# Tuning a minibinder against an SMI1/KNR4 family protein

The target is an SMI1/KNR4 family protein from Gemmataceae: MTETEWLTCEDPVPMLTLLGSCTAERKLRLFTVACARLVWDHFTDNVMREAVVAAERCADGVPWESELKQYCNAMYRLPVERSRATGMNGFTLWTADECAAYFTALKTTAAGCGLVKFSSGIAWPLAVTLTGARQPALIRDIFGNPFRPVTFRSTWRSPAVVELASRMYESRDFGAMPILGDALQDAGCDSTDVLEHCRGPGPHVRGCWAVDLVLDRI

The starting design is a 65-residue minibinder: PSKEERLNEGAREEEEKVDKKLEKLAEEYRKDPNMTPEEYLQRFAGKIRGFFKELYEAYEEWQKQ

Predicted structure:
Amino acid sequence: MTETEWLTCEDPVPMLTLLGSCTAERKLRLFTVACARLVWDHFTDNVMREAVVAAERCADGVPWESELKQYCNAMYRLPVERSRATGMNGFTLWTADECAAYFTALKTTAAGCGLVKFSSGIAWPLAVTLTGARQPALIRDIFGNPFRPVTFRSTWRSPAVVELASRMYESRDFGAMPILGDALQDAGCDSTDVLEHCRGPGPHVRGCWAVDLVLDRI
Amino acid sequence: PSKEERLNEGAREEEEKVDKKLEKLAEEYRKDPNMTPEEYLQRFAGKIRGFFKELYEAYEEWQKQ
């Protein structure tokens, strides 16, 4: 895959294959979480949302494998519990979107046991998002451009830059990314790649490569 | 292995089967540049639900062991 192909690719499978063994577990988990958040409103049970939040915490260095494993097991029991409550097959009460959302949330919890089955977990989150193109944009936001490494200078981490990045990360509201770009420029950042990413159309999520560089995360 | 560990292993195997089936449907979506995601879901909703029904049935069977 060339750089031009990476920038224009609409299939997440070859993109994730390219990233392969050089990808940190944290960013991969945040990618699966970002996919699950695309379908957040389709979750039928709050335990699905709790599982995604637990996976997200796991990515950020609170990796309680036993906690995430407990959510994984709760997810597997959910259709059985619905069957007992209704006398029907637990999946027959879900629409196709709701079934796909369940599987997406399940994938966020299974990653410790089988995180990053790149080819197998991708196609149907794509179908669930109804746009088809949203996963490649998330991959580019999280992983950046592997053909253009960015050197980030510690002097660009002014208090204002760090505070803004931290608030966006904590709130998951990245609407201020263009303002982060302005703050970085004011702090001396002359990287066109960083500034254009911050000022570009997005999307931006937890794991965004520019925000991760500001917060000094891998 | 614990009952919980056996359930997780079996569920993962069935997830892999479902992922392969979903990838085949994604290929159908990619073949048609004019198909919207909504049209894809409408066209394949029954198959998608059927694949998850298979996962549920396998999960129930593992619970009996």

The site on the target is mostly helical. It offers aromatic side chains, including Tyr76, Phe91, Phe103 and Trp124, small ones such as Ala96 and Cys99, and charged ones such as Lys69, Arg84 and Lys107. All structures and outcomes here come from computation, with nothing measured at the bench.

## 1. Leucine in place of Glu57

The starting binder has no reliably modelled position on the target, so Glu57, in its second helix, has no known partner. Leucine leaves predicted binding unchanged and the position just as uncertain.

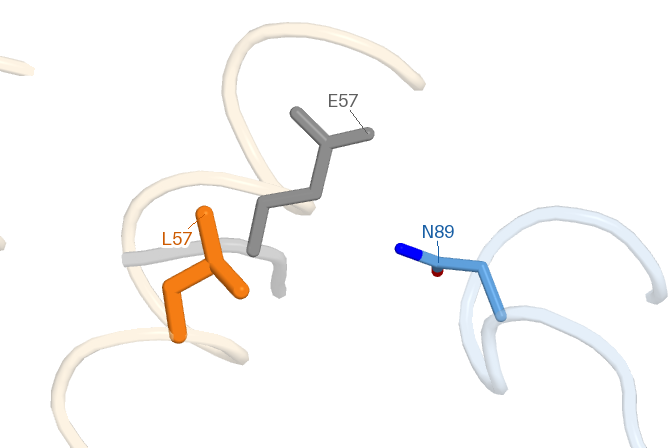
Leucine (orange) in place of Glu57 (gray), with target Asn89 (blue). The close-ups each come from a single predicted structure, whose polar contacts are dashed; the text counts only contacts that most of the models share.

## 2. Phenylalanine in place of Tyr29

This mutation removes a hydroxyl from the first helix of the starting design. It is predicted to be harmless, but the binder still finds no definite seat.

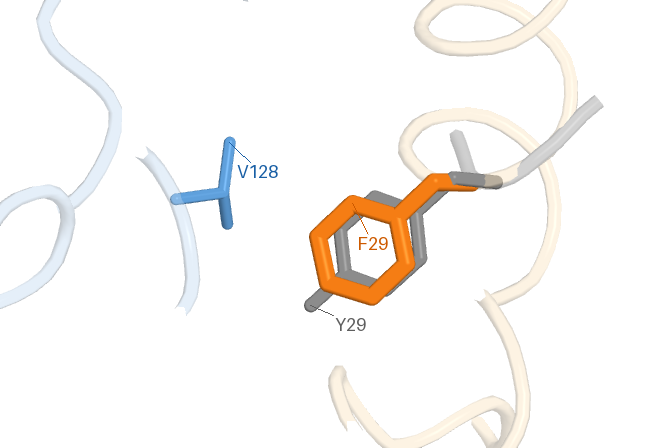
Phenylalanine in place of Tyr29, with target Val128.

## 3. Glutamine in place of Arg12, lysine in place of Glu13

Two neighbors on the first helix change, one losing its charge and the other reversing it. By the model, the mutant is about as likely to bind as before, and there are no trustworthy contacts to interpret.

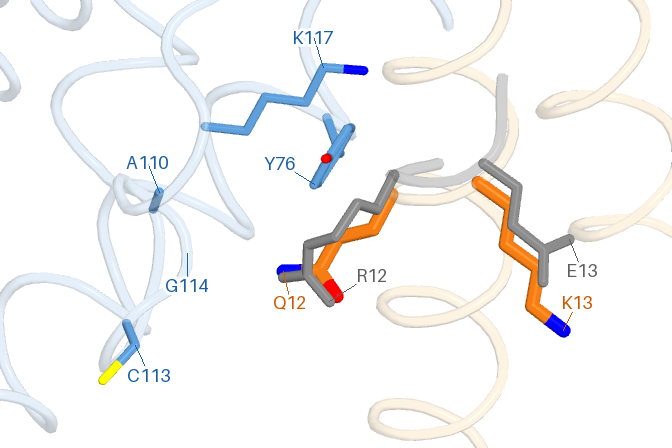
Glutamine and lysine in place of Arg12 and Glu13, with target residues including Tyr76 and Lys117.

## 4. Leucine in place of Tyr29

Here the binder's aromatic ring gives way to a branched hydrocarbon. The predicted effect is neutral, and how the proteins meet remains unresolved.

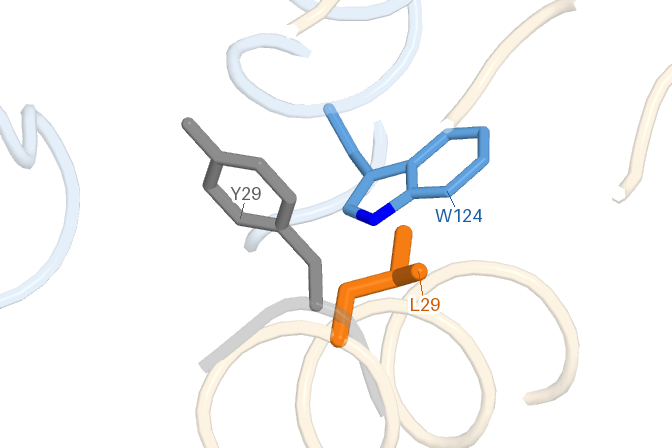
Leucine in place of Tyr29, with target Trp124.

## 5. Asparagine in place of Glu38, glutamate in place of Tyr56

The second helix loses a negative charge near its start and gains one further along. Predicted binding hardly moves. No clear placement emerges, and the starting sequence remains the best design so far.

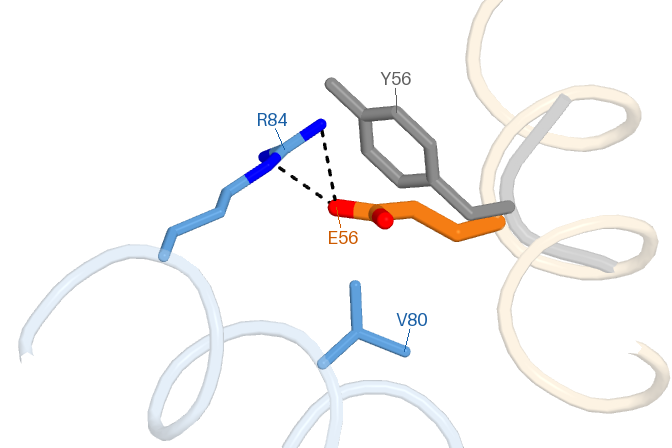
Glutamate in place of Tyr56, with target Val80 and Arg84.

## 6. Asparagine in place of Ala11

A first-helix alanine with no assignable contacts becomes a longer, polar residue. Predicted binding is greatly improved, and the mutation is carried forward. The binder now has a defined position, with its Asn11 against target Tyr76. A side chain longer than alanine probably helps by reaching that ring.

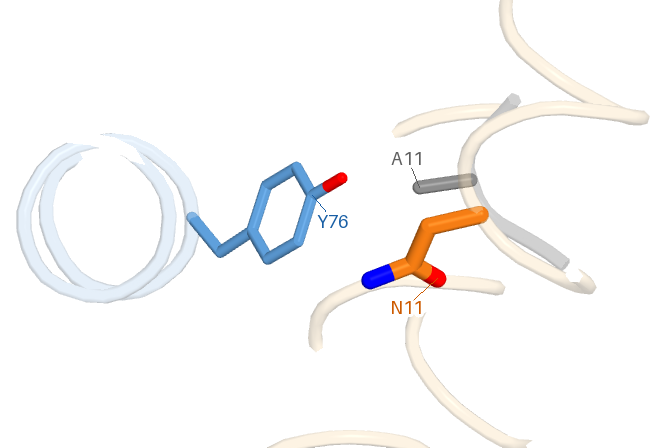
Asparagine in place of Ala11, with target Tyr76.

## 7. Phenylalanine in place of Asn8, lysine in place of Arg30

Binder Asn8 hydrogen-bonds to target Asn73 and touches Tyr76, while binder Arg30 forms a salt bridge with target Asp11. The pair of mutations is predicted to be harmful and is dropped.

Phe8 lies against target Lys69, Cys72 and Tyr76, and Lys30 moves to target Trp124. The salt bridge disappears, as do the hydrogen bonds to Asn73 from binder positions 4 and 8. These polar losses may be the cost, though this mutant alone cannot assign blame.

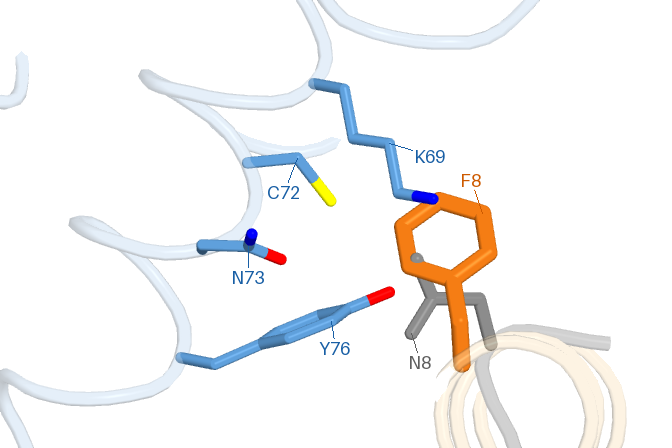
Phenylalanine in place of Asn8, with target Lys69, Cys72, Asn73 and Tyr76.

## 8. Lysine in place of Arg30

Now the arginine paired with target Asp11 changes alone. Predicted binding is unchanged, so arginine stays. Lysine, also positive, keeps the salt bridge, although binder Glu23 loses a hydrogen bond to target Ser120. The previous setback therefore seems to come from Phe8 or from the combination.

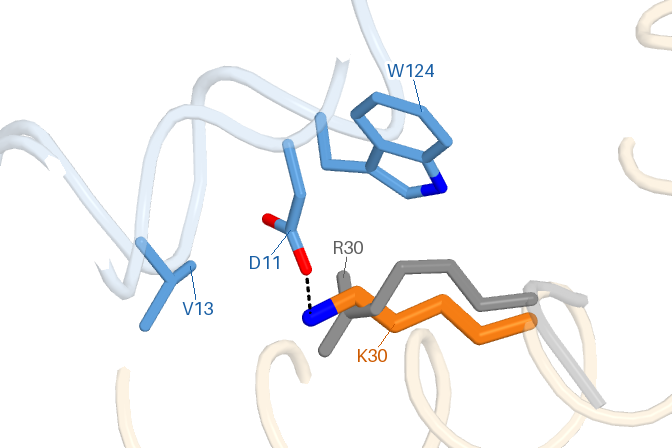
Lysine in place of Arg30, with target Asp11, Val13 and Trp124.

## 9. Alanine in place of both Gly10 and Gly46

These glycines, one in each binder helix, make no lasting contact with the target. By the model, the mutant is far more likely to bind, and it becomes the best design so far.

Neither alanine makes lasting contact either, but the binder shifts. Its Glu15 gains a salt bridge to target Lys107 and its Leu41 meets target Ala96, while the hydrogen bonds to target Asn73 are lost. Alanine favors a helix much more than flexible glycine does, so firmer helices are a plausible explanation. Neither mutation can be credited separately.

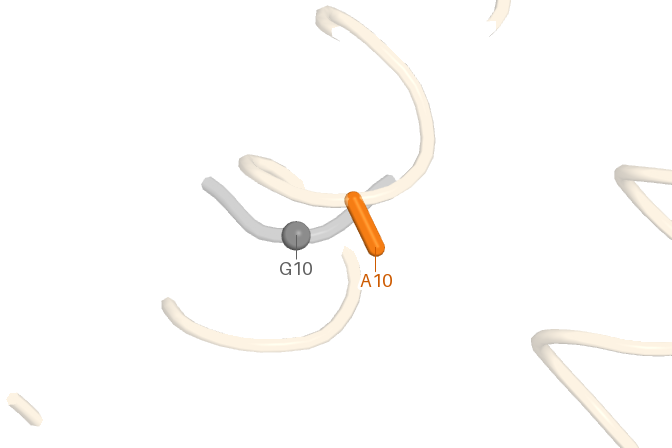
Alanine in place of Gly10, with no target residue near enough to draw.

## 10. Proline in place of Leu22

Leu22, in the binder's first helix, rests against target Phe103. The predicted effect is strongly negative, and the binder can no longer be placed reliably. Proline lacks the backbone hydrogen that helical bonding needs, so it probably distorts the helix as well as removing a hydrophobic contact.

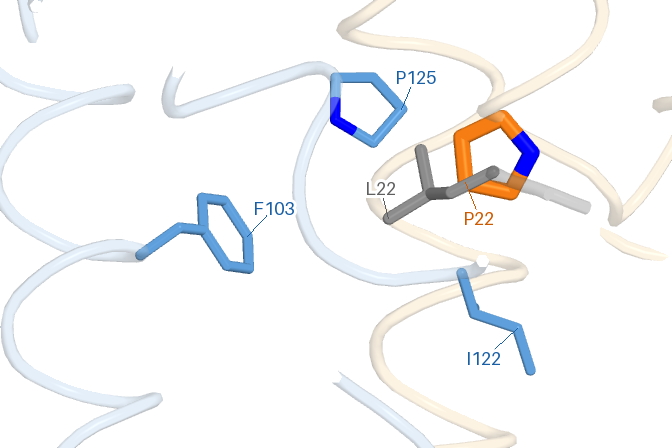
Proline in place of Leu22, with target Phe103, Ile122 and Pro125.

## 11. Valine in place of Leu41, histidine in place of Tyr56

On the second helix, Leu41 touches target Ala96 and Thr129, and Tyr56 touches target Val80 and Ser83. The mutations are predicted to be harmless but are not kept.

Val41 meets target Pro125 and Thr129, while His56 hydrogen-bonds to target Ser83 and contacts Met88 and Phe91. These gains may offset the losses, which include binder Glu60's salt bridge to target Arg84.

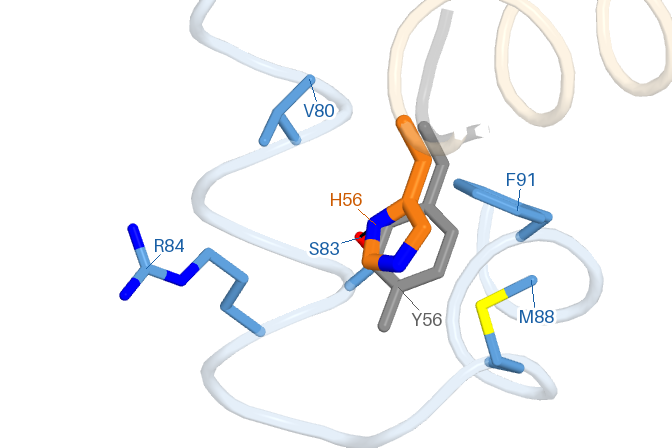
Histidine in place of Tyr56, with target Val80, Ser83, Arg84, Met88 and Phe91.

## 12. Lysine in place of Arg6, histidine in place of Arg49

Binder Arg6 has no regular partner, whereas Arg49 hydrogen-bonds to the backbone of target Trp94 and leans on Cys99. Predicted binding is sharply reduced.

His49 sits against target Asn89 and Phe91 instead, and the binder shifts, losing Asn11's contact and Glu15's hydrogen bond with target Tyr76. Histidine may be too short to replace arginine's link, but the two mutations are not tested apart.

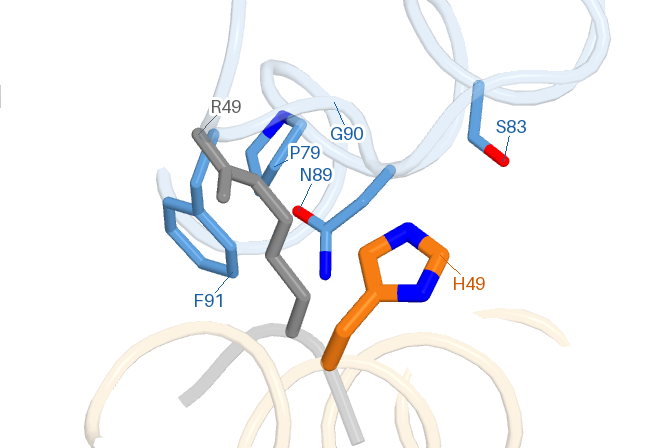
Histidine in place of Arg49, with target residues including Asn89 and Phe91.

## 13. Aspartate in place of Glu15, asparagine in place of Lys53

Binder Glu15 hydrogen-bonds to target Tyr76, touches Leu106 and pairs with Lys107. Binder Lys53 lies against target Phe91. The predicted effect is neutral, and neither mutation is adopted. Asp15 preserves both the hydrogen bond and the salt bridge, which probably explains the tolerance, while Asn53 only grazes Phe91.

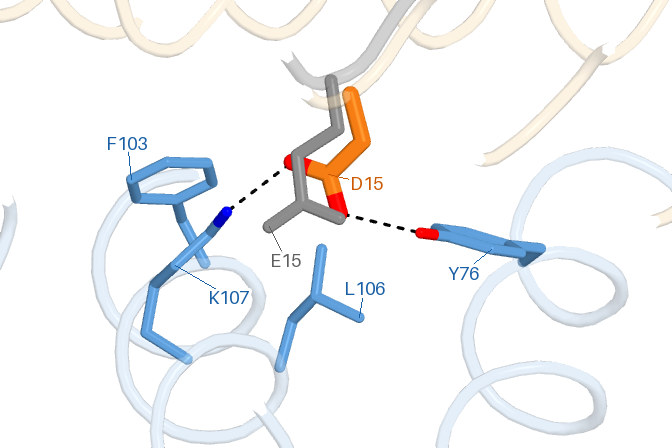
Aspartate in place of Glu15, with target Tyr76, Phe103, Leu106 and Lys107.

## 14. Tyrosine in place of Glu15

The same glutamate, partner to target Tyr76 and Lys107, becomes an uncharged aromatic residue. The model rates this mutant less likely to bind. Tyr15 nestles among target Tyr76, Phe103 and Leu106 and hydrogen-bonds to Tyr102, but the salt bridge is gone. Together with the aspartate result, this suggests that negative charge matters more here than extra packing.

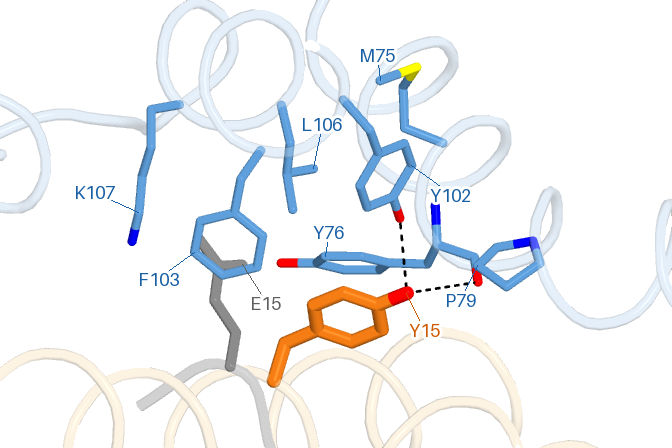
Tyrosine in place of Glu15, with target residues including Tyr76, Tyr102, Phe103, Leu106 and Lys107.

## 15. Phenylalanine in place of Asn11

Binder Asn11 sits against target Tyr76. With phenylalanine, predicted binding is about the same, so asparagine remains. Phe11 keeps that contact and reaches target Arg77 and Val80, which lose contact with binder Tyr59 and Tyr56, respectively. Reaching Tyr76 appears to count for more than polarity.

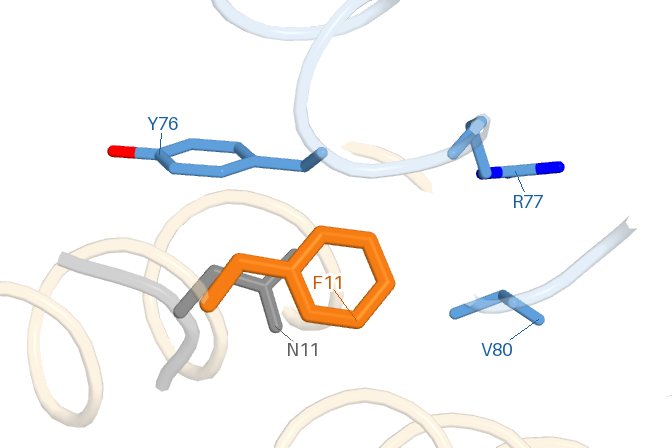
Phenylalanine in place of Asn11, with target Tyr76, Arg77 and Val80.

## 16. Glycine in place of Ala45

Ala45, on the binder's second helix, fits against target Ala96 and Cys99. Removing its methyl group is predicted to be very harmful. Gly45 scarcely reaches Ala96, the binder shifts, and its Glu15 loses the salt bridge to target Lys107. Both poorer packing and a looser helix could contribute.

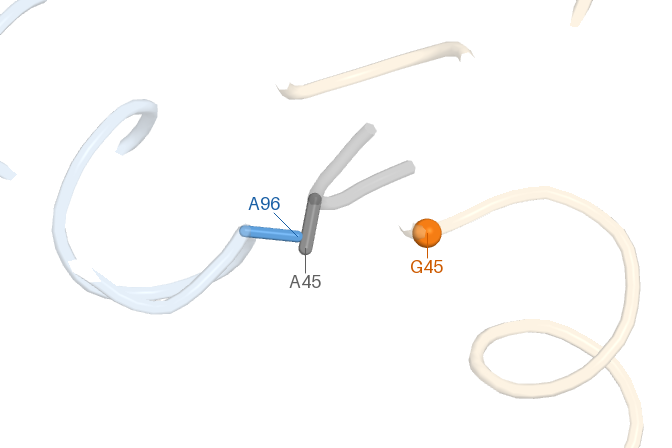
Glycine in place of Ala45, with target Ala96.

## 17. Tyrosine in place of Asn8, glutamate in place of Gln42

In the best design so far, Asn8 touches target Asn73, and Gln42 just brushes target Ala96. Predicted binding is unchanged, and the pair is set aside.

Tyr8 contacts target Lys69 and Tyr76, while Glu42 stays marginal. A ring at position 8 may be easier to accept than in mutant 7 because there is no longer a hydrogen bond to Asn73 to lose.

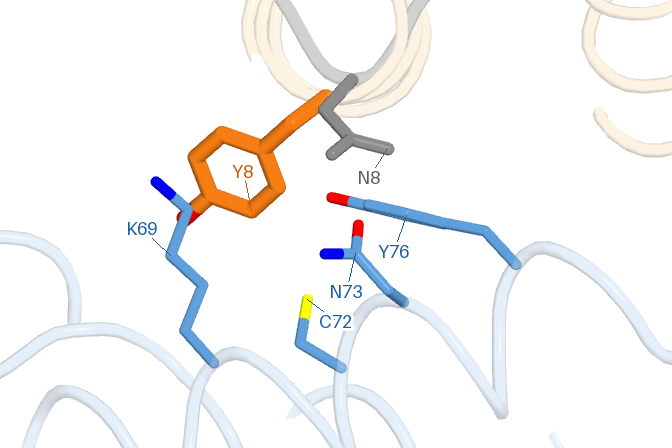
Tyrosine in place of Asn8, with target Lys69, Cys72, Asn73 and Tyr76.

## What this target wants from a binder

The best design overall is mutant 9, with alanine in place of Gly10 and Gly46 and asparagine in place of Ala11. Its interface is modelled with confidence, and its predicted binding is far better than at the start.

Its sequence is: PSKEERLNEANREEEEKVDKKLEKLAEEYRKDPNMTPEEYLQRFAAKIRGFFKELYEAYEEWQKQ

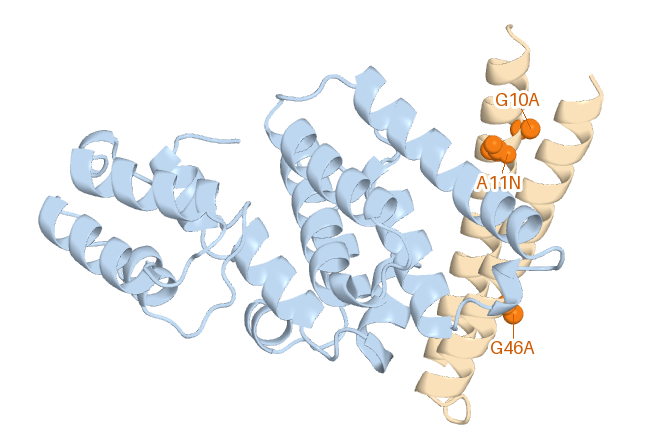
The final complex, with the target pale blue, the binder pale orange and the side chains that differ from the start as orange spheres.

The predictions favor two helices presenting a hydrophobic face. Binder Val18, Leu22, Phe44 and Ile48 gather around target Phe103, binder Phe51 and Leu55 cover target Tyr76, and binder Phe52 meets target Pro79, Phe91, Trp94 and Tyr102. Most of these positions are never mutated, so their roles rest on the modelled structure.

Around that core, the model prefers a side chain at binder position 11 that reaches target Tyr76, an acid at 15 for target Lys107, and alanine over glycine at 45 against target Ala96 and Cys99. Arginine at 49, bonded to the backbone of target Trp94, is probably worth keeping, while binder positions 41, 53 and 56 accept the replacements tried. The predictions argue against trading the charge at 15 for aromatic bulk, and against glycine or proline within the helices, apparently even where a glycine makes no lasting contact with the target.